Client: The target is a bacterial VOC domain-containing protein.

Target sequence: MQIGHIELFVTDTAQARQFYEDVLGLEVTAVQGNGQFIWLKLADTEILLRPGLESPFISAYDQATAGLVLYTDNIDQTARTLARRGLKFQVNDGDDDCLTFTDPDGHWFQLVNPEDH

Starting nanobody: QVQLVESGGGLVQAGGSLRLACIASGRTSLILVMAWFRQAPGKEREFVAAIDLDDGSTYYGESVKGRFTISRDNAKNTVYLQMNRLKPEDTAVYFCAAIVSWTIPVDNEKNYDFWGQGTQVTVSS

Predicted starting complex, target first:
Amino acid sequence: MQIGHIELFVTDTAQARQFYEDVLGLEVTAVQGNGQFIWLKLADTEILLRPGLESPFISAYDQATAGLVLYTDNIDQTARTLARRGLKFQVNDGDDDCLTFTDPDGHWFQLVNPEDH
Amino acid sequence: QVQLVESGGGLVQAGGSLRLACIASGRTSLILVMAWFRQAPGKEREFVAAIDLDDGSTYYGESVKGRFTISRDNAKNTVYLQMNRLKPEDTAVYFCAAIVSWTIPVDNEKNYDFWGQGTQVTVSS
Repeated sequence: MQIGHIELFVTDTAQARQFYEDVLGLEVTAVQGNGQFIWLKLADTEILLRPGLESPFISAYDQATAGLVLYTDNIDQTARTLARRGLKFQVNDGDDDCLTFTDPDGHWFQLVNPEDH
Repeated sequence: QVQLVESGGGLVQAGGSLRLACIASGRTSLILVMAWFRQAPGKEREFVAAIDLDDGSTYYGESVKGRFTISRDNAKNTVYLQMNRLKPEDTAVYFCAAIVSWTIPVDNEKNYDFWGQGTQVTVSS
């Protein structure tokens, strides 16, 4: 068996689409359910944004129940590009090269250069 | 985290000049804009100047246009405020601030993510 796609439950699909498309730069590949279901592509991975309920606030990546790790070969260039688009990184003292952030609904991400292990 | 440290404040006679410096440390690759704000006793904090660290665009408050110049040295992670023709009304604590997540306008202090501790500038008559 394999992971087919990732589903992210969001309280406002239009707001979430703006974040994933405009800030993260993901390609919208399909729109379904009168705009309520948004398919996105990030390299070989498909992501579905779909309606969901408001989740409890989690204040740090390591306290989340799930995290998505994004690979880049140039962490400073990628981070600066995302910051210029308005992305707010949560930077912790003592963390190595890992930068963490959330989408509008509190789904946690980490930006990593996989060569840094 | 980003740390900002100001220097160059002091006492100067009216009509004189001072040059402030702000040195950034920590995750400086995220800094998009650096700016100067000032706060005189009993007044609200006022925008002075800002510079975009990528394209070098500069922004000035109306009260300092033509007298103050903001500049950068990206290799040293440093921004300067050259203050010429100083007036007693320029007496204030001057704060360095940084934007690490793009937003506008750059003259709104609420858009700044990190702040220095401030440096006192006193202009005597």

Consultant: All the complexes here are modeled, and the binding outcomes are predictions drawn from them, not measurements.

Client: Numbering each chain sequentially, would ordering Leu30 to Ile with Phe114 to Leu give me a better binder?

Consultant: Yes, a better one is predicted. In CDR1, Ile30 rests against target Ala79 and Phe89, as leucine does. In CDR3, Leu114 grazes target Val91, where phenylalanine has no lasting contact. Either edit could improve the nonpolar fit, and both carry forward.

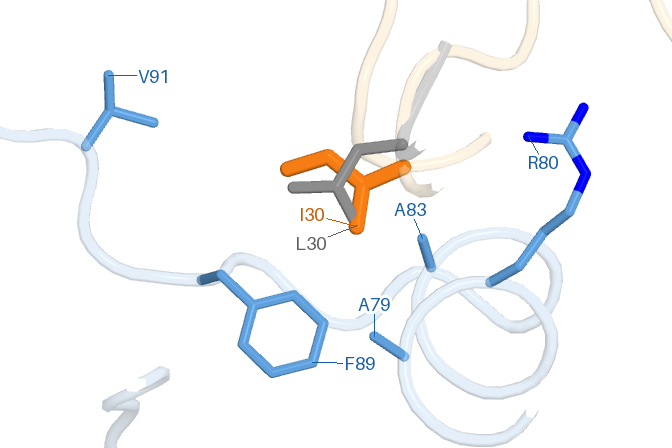
Leu30 to Ile near target Ala79 and Phe89, with the old side chain gray, the new one orange and target residues blue. Here and below, any dashes link polar atoms that lie close in one sampled model; only those that persist from model to model count as bonds in the text.

Client: Is binding preserved, improved or reduced following Arg27 to Ser?

Consultant: Reduced, in the prediction. Arg27 in CDR1 hydrogen-bonds to the backbone of target Asp97 and lies against Leu99. Serine only brushes target Asp96 and is probably too short to replace those contacts.

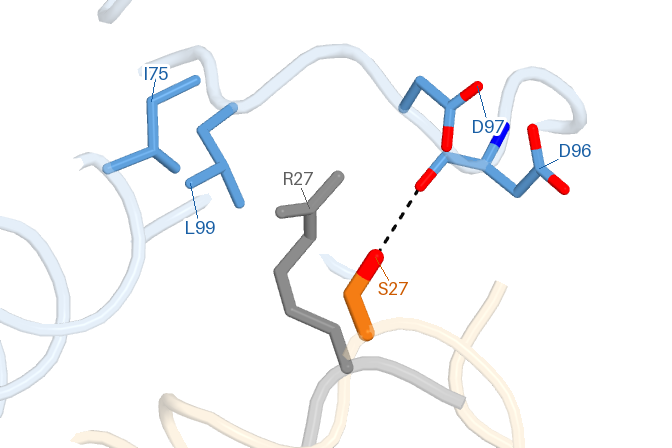
Arg27 to Ser beside target Asp96, Asp97 and Leu99.

Client: Does the variant with Asp52 to Asn and Ser101 to Leu hold on as well as the best design so far?

Consultant: No, it is predicted to hold far less well, with no reliable pose. Asp52 in CDR2 forms a salt bridge with target Arg84, while Ser101 in CDR3 hydrogen-bonds to the target backbone at Gly86 and Leu87. Losing the charge or crowding that loop could each be responsible.

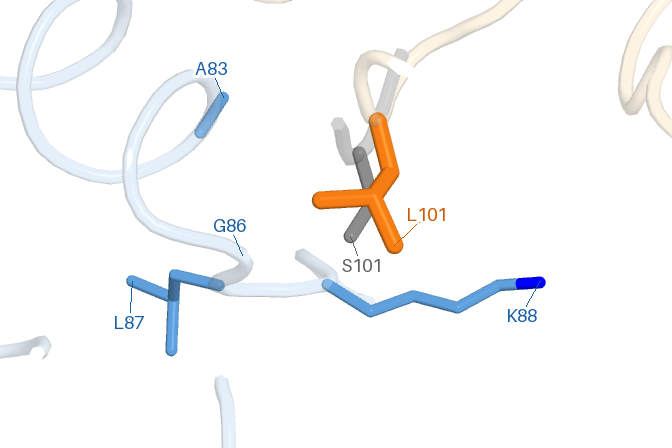
Ser101 to Leu beside target Gly86, Leu87 and Lys88.

Client: Would Ile30 to His give me a better binder than I have now?

Consultant: No, a far worse one is expected, and its placement is uncertain. This edit stands alone, so it suggests that the greasy patch under Ile30, target Ala79 and Phe89, poorly accepts a polar ring.

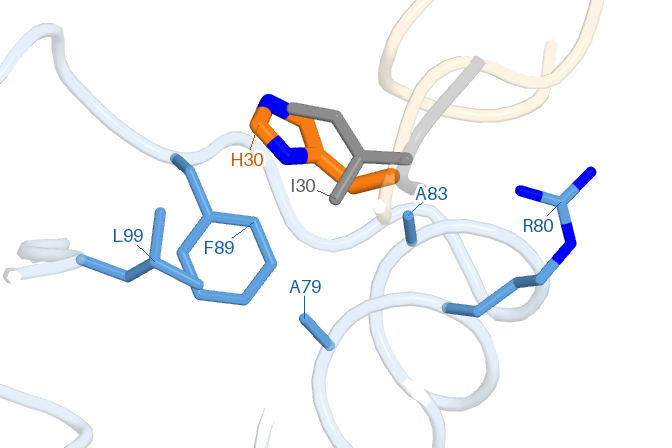
Ile30 to His near target Ala79 and Phe89.

Client: What happens to binding after Leu32 to Met and Leu53 to Tyr?

Consultant: Predicted binding falls sharply, leaving no trustworthy pose. Leu32 in CDR1 sits against the target helix at Arg80, Ala83 and Arg84, while Leu53 in CDR2 just reaches Arg80. Flexible methionine or bulky tyrosine may upset that fit.

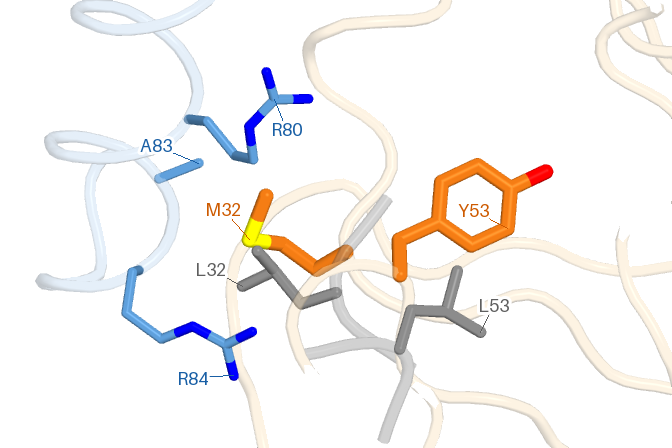
Leu32 to Met and Leu53 to Tyr near target Arg80, Ala83 and Arg84.

Client: With Ser29 to Glu and Asp54 to Trp, does the binder hold on as well as before?

Consultant: No, its modeled hold is much weaker, and its position is unclear. Ser29 hydrogen-bonds to target Asp76, which could repel glutamate. Asp54 pairs with target Arg80 and Arg84, whose charge tryptophan cannot balance.

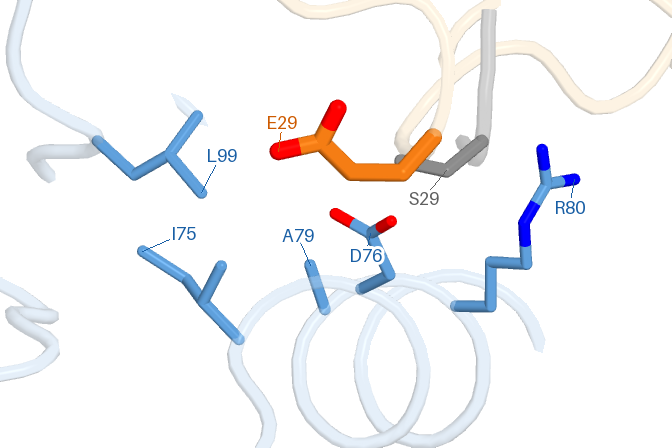
Ser29 to Glu beside target Asp76 and Arg80.

Client: Would ordering Val100 to Thr get me a better binder?

Consultant: Yes, by prediction. Val100 in CDR3 lightly touches target Ala83 and Leu87. Threonine, similar in shape but with a hydroxyl, does the same and also grazes target Val91. Such faint contacts don't explain the gain, but Thr100 carries forward.

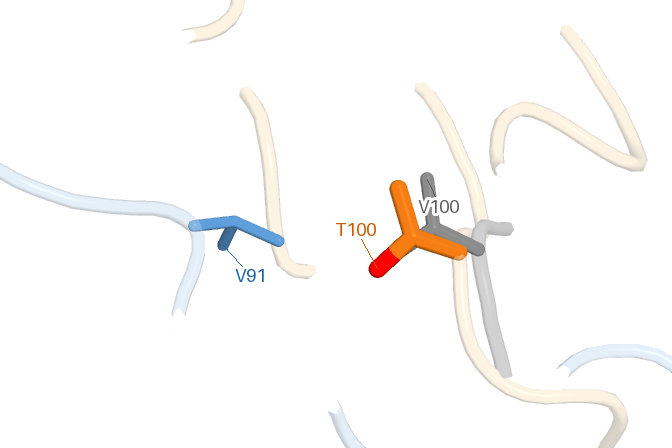
Val100 to Thr near target Val91.

Client: Is binding preserved, improved or reduced following Arg27 to Tyr and Ser101 to Ala?

Consultant: Improved, as modeled. At this stage Arg27 has a salt bridge to target Asp76, besides contacting Asp97 and Leu99. Tyrosine hydrogen-bonds to target Asp76 instead and lies against it, Val91 and Leu99, while binder Ser29 loses its hydrogen bond to Asp76. Ala101 gives up serine's hydrogen bonds but nestles against target Gly86 and Lys88. Better packing may outweigh the lost polar contacts, though neither edit is isolated. Both join the best design so far.

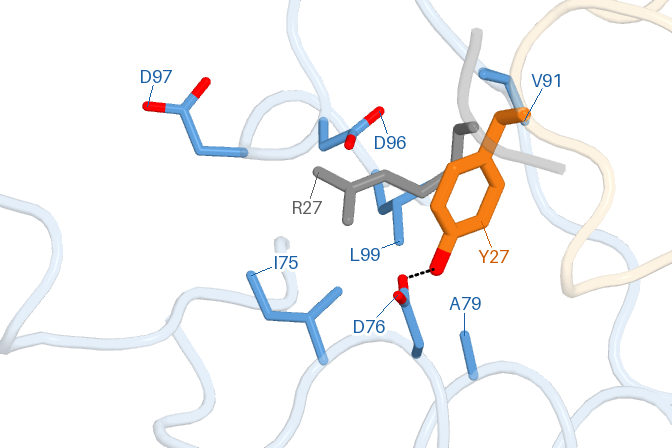
Arg27 to Tyr among target Asp76, Val91 and Leu99.

Client: Does the variant with Asp52 to Pro and Asp54 to Glu still hold on as well?

Consultant: No, far less well in the prediction. Glu54 keeps the salt bridges to target Arg80 and Arg84, but Pro52 loses the one to Arg84 and may distort CDR2. Binder Gln1, Tyr27 and Leu32 also lose some packing, suggesting a wider shift.

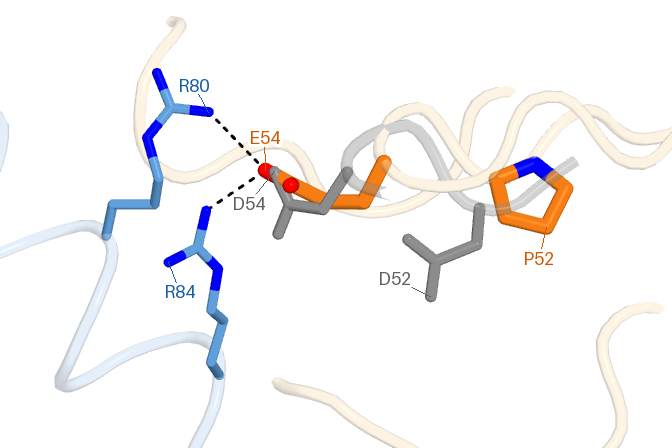
Asp52 to Pro and Asp54 to Glu near target Arg80 and Arg84.

Client: Would I get a better binder from Ile31 to Arg with Asp52 to Asn?

Consultant: No, a much worse one is predicted, with no dependable pose. Ile31 hydrogen-bonds to target Arg80 through its backbone, which arginine could also do. But adding positive charge while removing Asp52's negative charge probably suits target Arg80 and Arg84 badly.

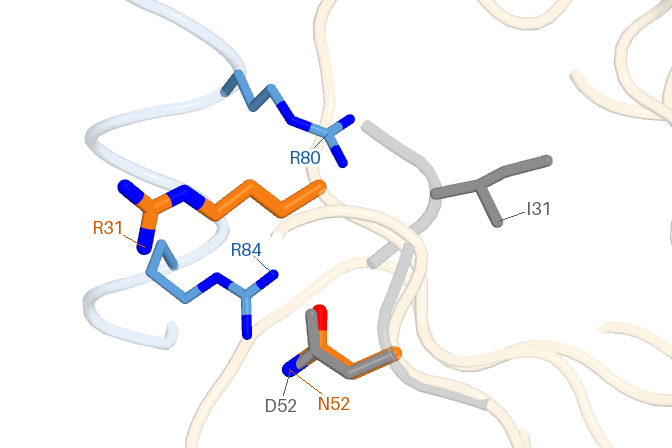
Ile31 to Arg and Asp52 to Asn, laid onto the earlier design's pose, near target Arg80 and Arg84.

Client: How does binding fare following Leu32 to His and Thr100 to Arg?

Consultant: Computed binding is greatly reduced, and the complex is too uncertain to read. Histidine may fail to reproduce Leu32's nonpolar fit on the target helix. Arginine may be too large where Thr100 skims target Ala83 and Leu87.

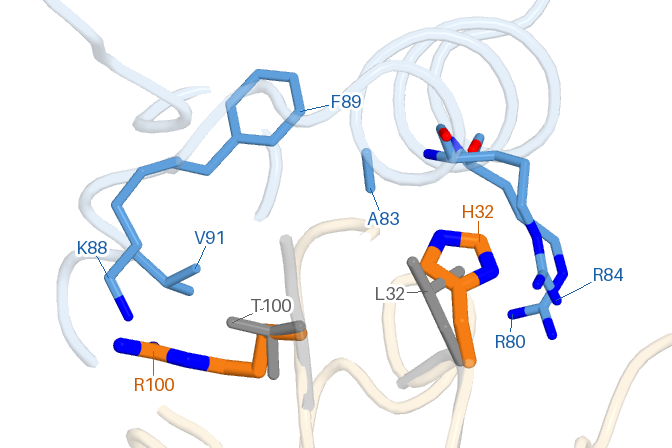
Leu32 to His and Thr100 to Arg, laid onto the earlier design's pose, near target Ala83, Arg84 and Lys88.

Client: Does the binder keep its hold with Ile30 to Thr and Asp113 to Glu?

Consultant: No, it is expected to hold less well. Thr30 keeps isoleucine's contacts with target Ala79, Ala83 and Phe89 but offers less nonpolar surface, a plausible cost. Either acid at binder position 113 only brushes target Lys88. Binder Gln1 and Tyr27 lose some packing too.

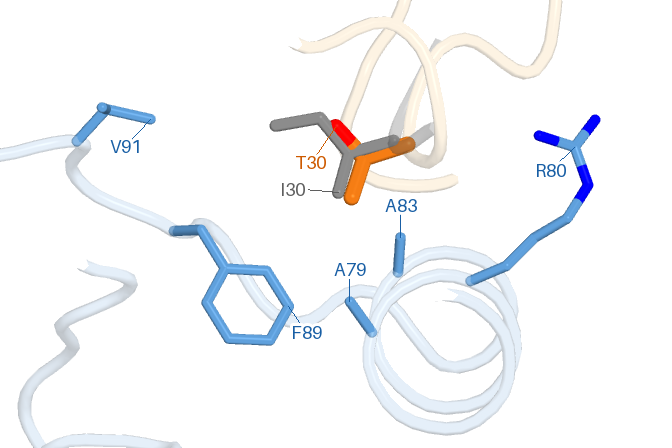
Ile30 to Thr near target Ala79, Ala83 and Phe89.

Client: Would ordering Ser29 to Arg with Asp54 to Glu improve on what I have?

Consultant: No, it is predicted to be a worse binder. Arg29 gains a salt bridge to target Asp76 but loses the backbone hydrogen bond to Arg80. Glu54 pairs with target Arg84 only, and binder Tyr27 and Ile30 lose some packing. The new bridge apparently cannot repay those losses.

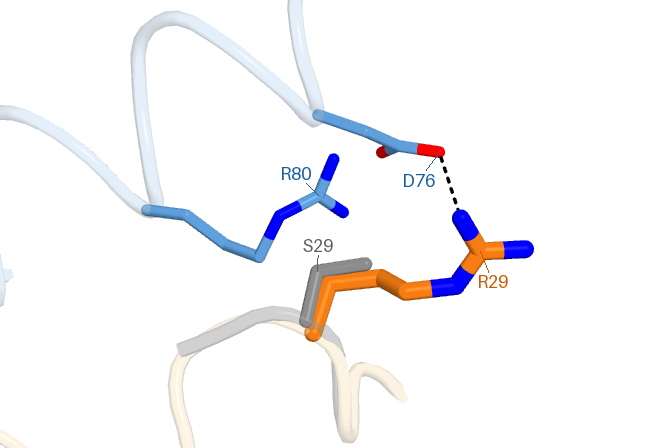
Ser29 to Arg beside target Asp76 and Arg80.

Client: Is binding preserved, improved or reduced following Tyr27 to Arg and Asp54 to Glu?

Consultant: Reduced, as computed. Arg27 restores the salt bridge to target Asp76 but misses Val91, and Glu54 again lets go of target Arg80. Binder Ser29 trades its hydrogen bond with Arg80 for one with Asp76. Binder Leu114 settles onto Val91, while Gln1 and Ile30 lose some packing. Either edit could drive this rearrangement.

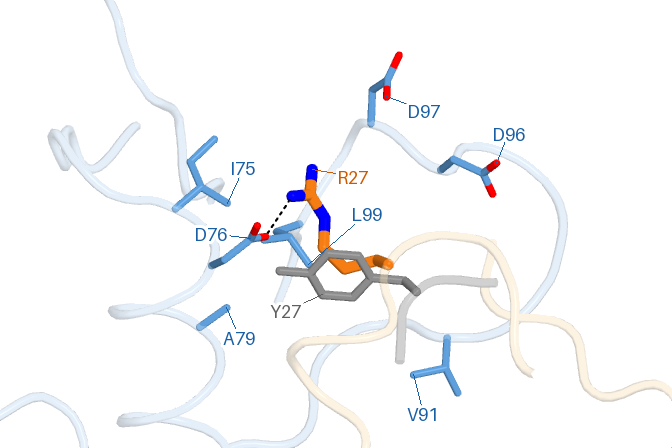
Tyr27 to Arg among target Asp76, Val91 and Leu99.

Client: Does the variant with Leu32 to Glu and Thr100 to Ala hold on as well as before?

Consultant: No, its predicted hold is far weaker, with no convincing pose. Glutamate might seem suited to target Arg80 and Arg84, but Leu32 also covers target Ala83, and that spot probably needs a nonpolar side chain. The effect of shortening Thr100 can't be separated out.

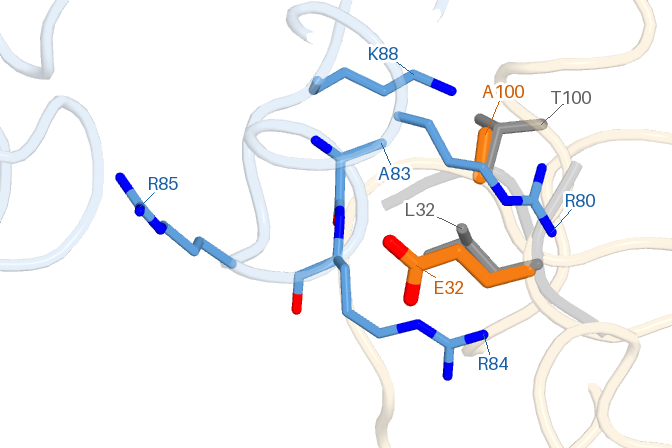
Leu32 to Glu and Thr100 to Ala, laid onto the earlier design's pose, near target Arg80, Ala83 and Arg84.

Client: Would Tyr27 to Gly with Ala101 to Phe give me a better binder?

Consultant: No, a far worse one by prediction. Glycine loses all of tyrosine's contacts, and binder Gln1 leaves target Asp93. Phe101 meets target Gly86 and Lys88 as alanine does, so its bulk finds no new partner.

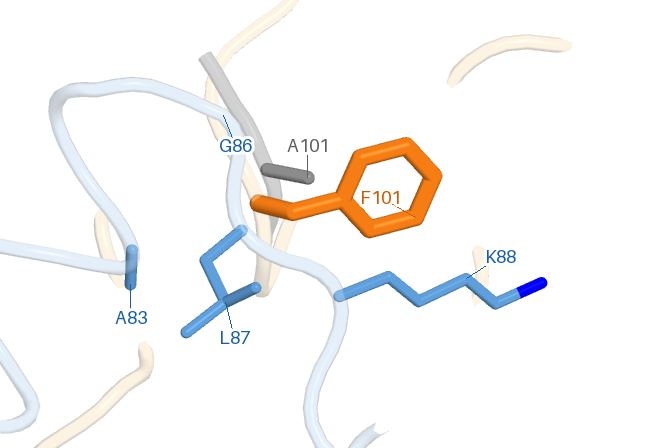
Ala101 to Phe beside target Gly86 and Lys88.

Client: And is binding preserved, improved or reduced after Ser29 to Lys and Leu53 to Tyr?

Consultant: Reduced, in the model. Lys29 keeps serine's packing against target Asp76 and its backbone hydrogen bond to Arg80, and Tyr53 grazes target Arg80 as leucine does. The contacts don't explain this drop.

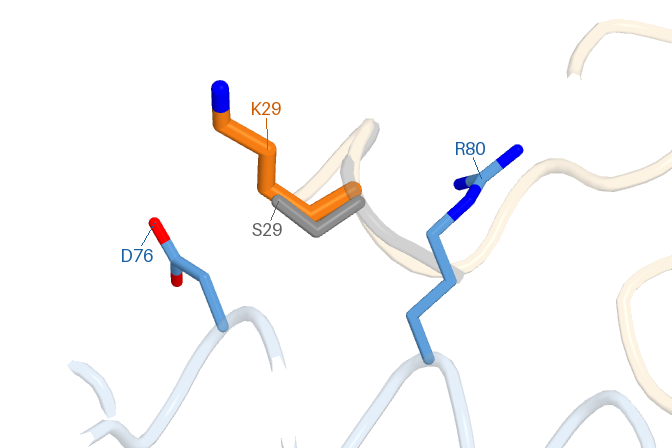
Ser29 to Lys beside target Asp76 and Arg80.

Client: Which design is best overall?

Consultant: The one combining Arg27 to Tyr, Leu30 to Ile, Val100 to Thr, Ser101 to Ala and Phe114 to Leu. It is predicted to bind far better than the start, with a confidently modeled interface.

Final sequence: QVQLVESGGGLVQAGGSLRLACIASGYTSIILVMAWFRQAPGKEREFVAAIDLDDGSTYYGESVKGRFTISRDNAKNTVYLQMNRLKPEDTAVYFCAAITAWTIPVDNEKNYDLWGQGTQVTVSS

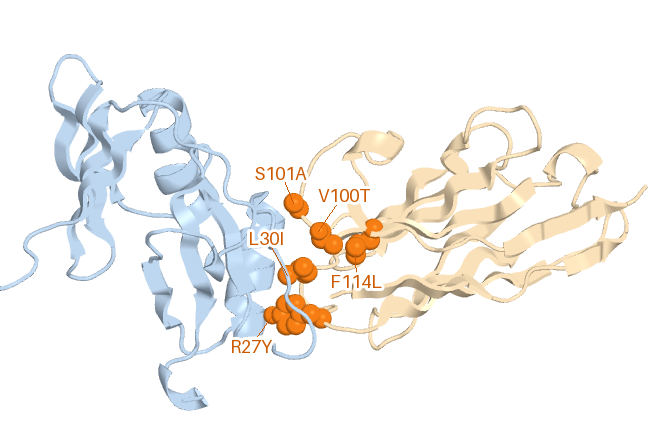
The whole final complex, with the target pale blue, the binder pale orange and side chains that differ from the start as orange spheres.

Client: What does this target want from a binder?

Consultant: The predictions favor nonpolar packing along the target helix, with acids meeting its arginines. Binder Ile30 covers target Ala79, Ala83 and Phe89, and binder Leu32 lies against target Arg80, Ala83 and Arg84. Binder Asp52 and Asp54 supply the salt bridges. The backbones of binder Ser29 and Ile31 hydrogen-bond to target Arg80, and that of the unedited Trp102 to target Ala83.

They also favor tyrosine at binder position 27, spanning target Asp76, Val91 and Leu99, and small side chains at binder positions 29, 100 and 101. In the binder, they argue against a short residue at 27, polar ones at 30 or 32, bulk at 101, and replacing either aspartate, even Asp54 with glutamate. Most edits come in pairs, so the evidence is cleanest at positions 27, 30 and 100, where single edits show an effect.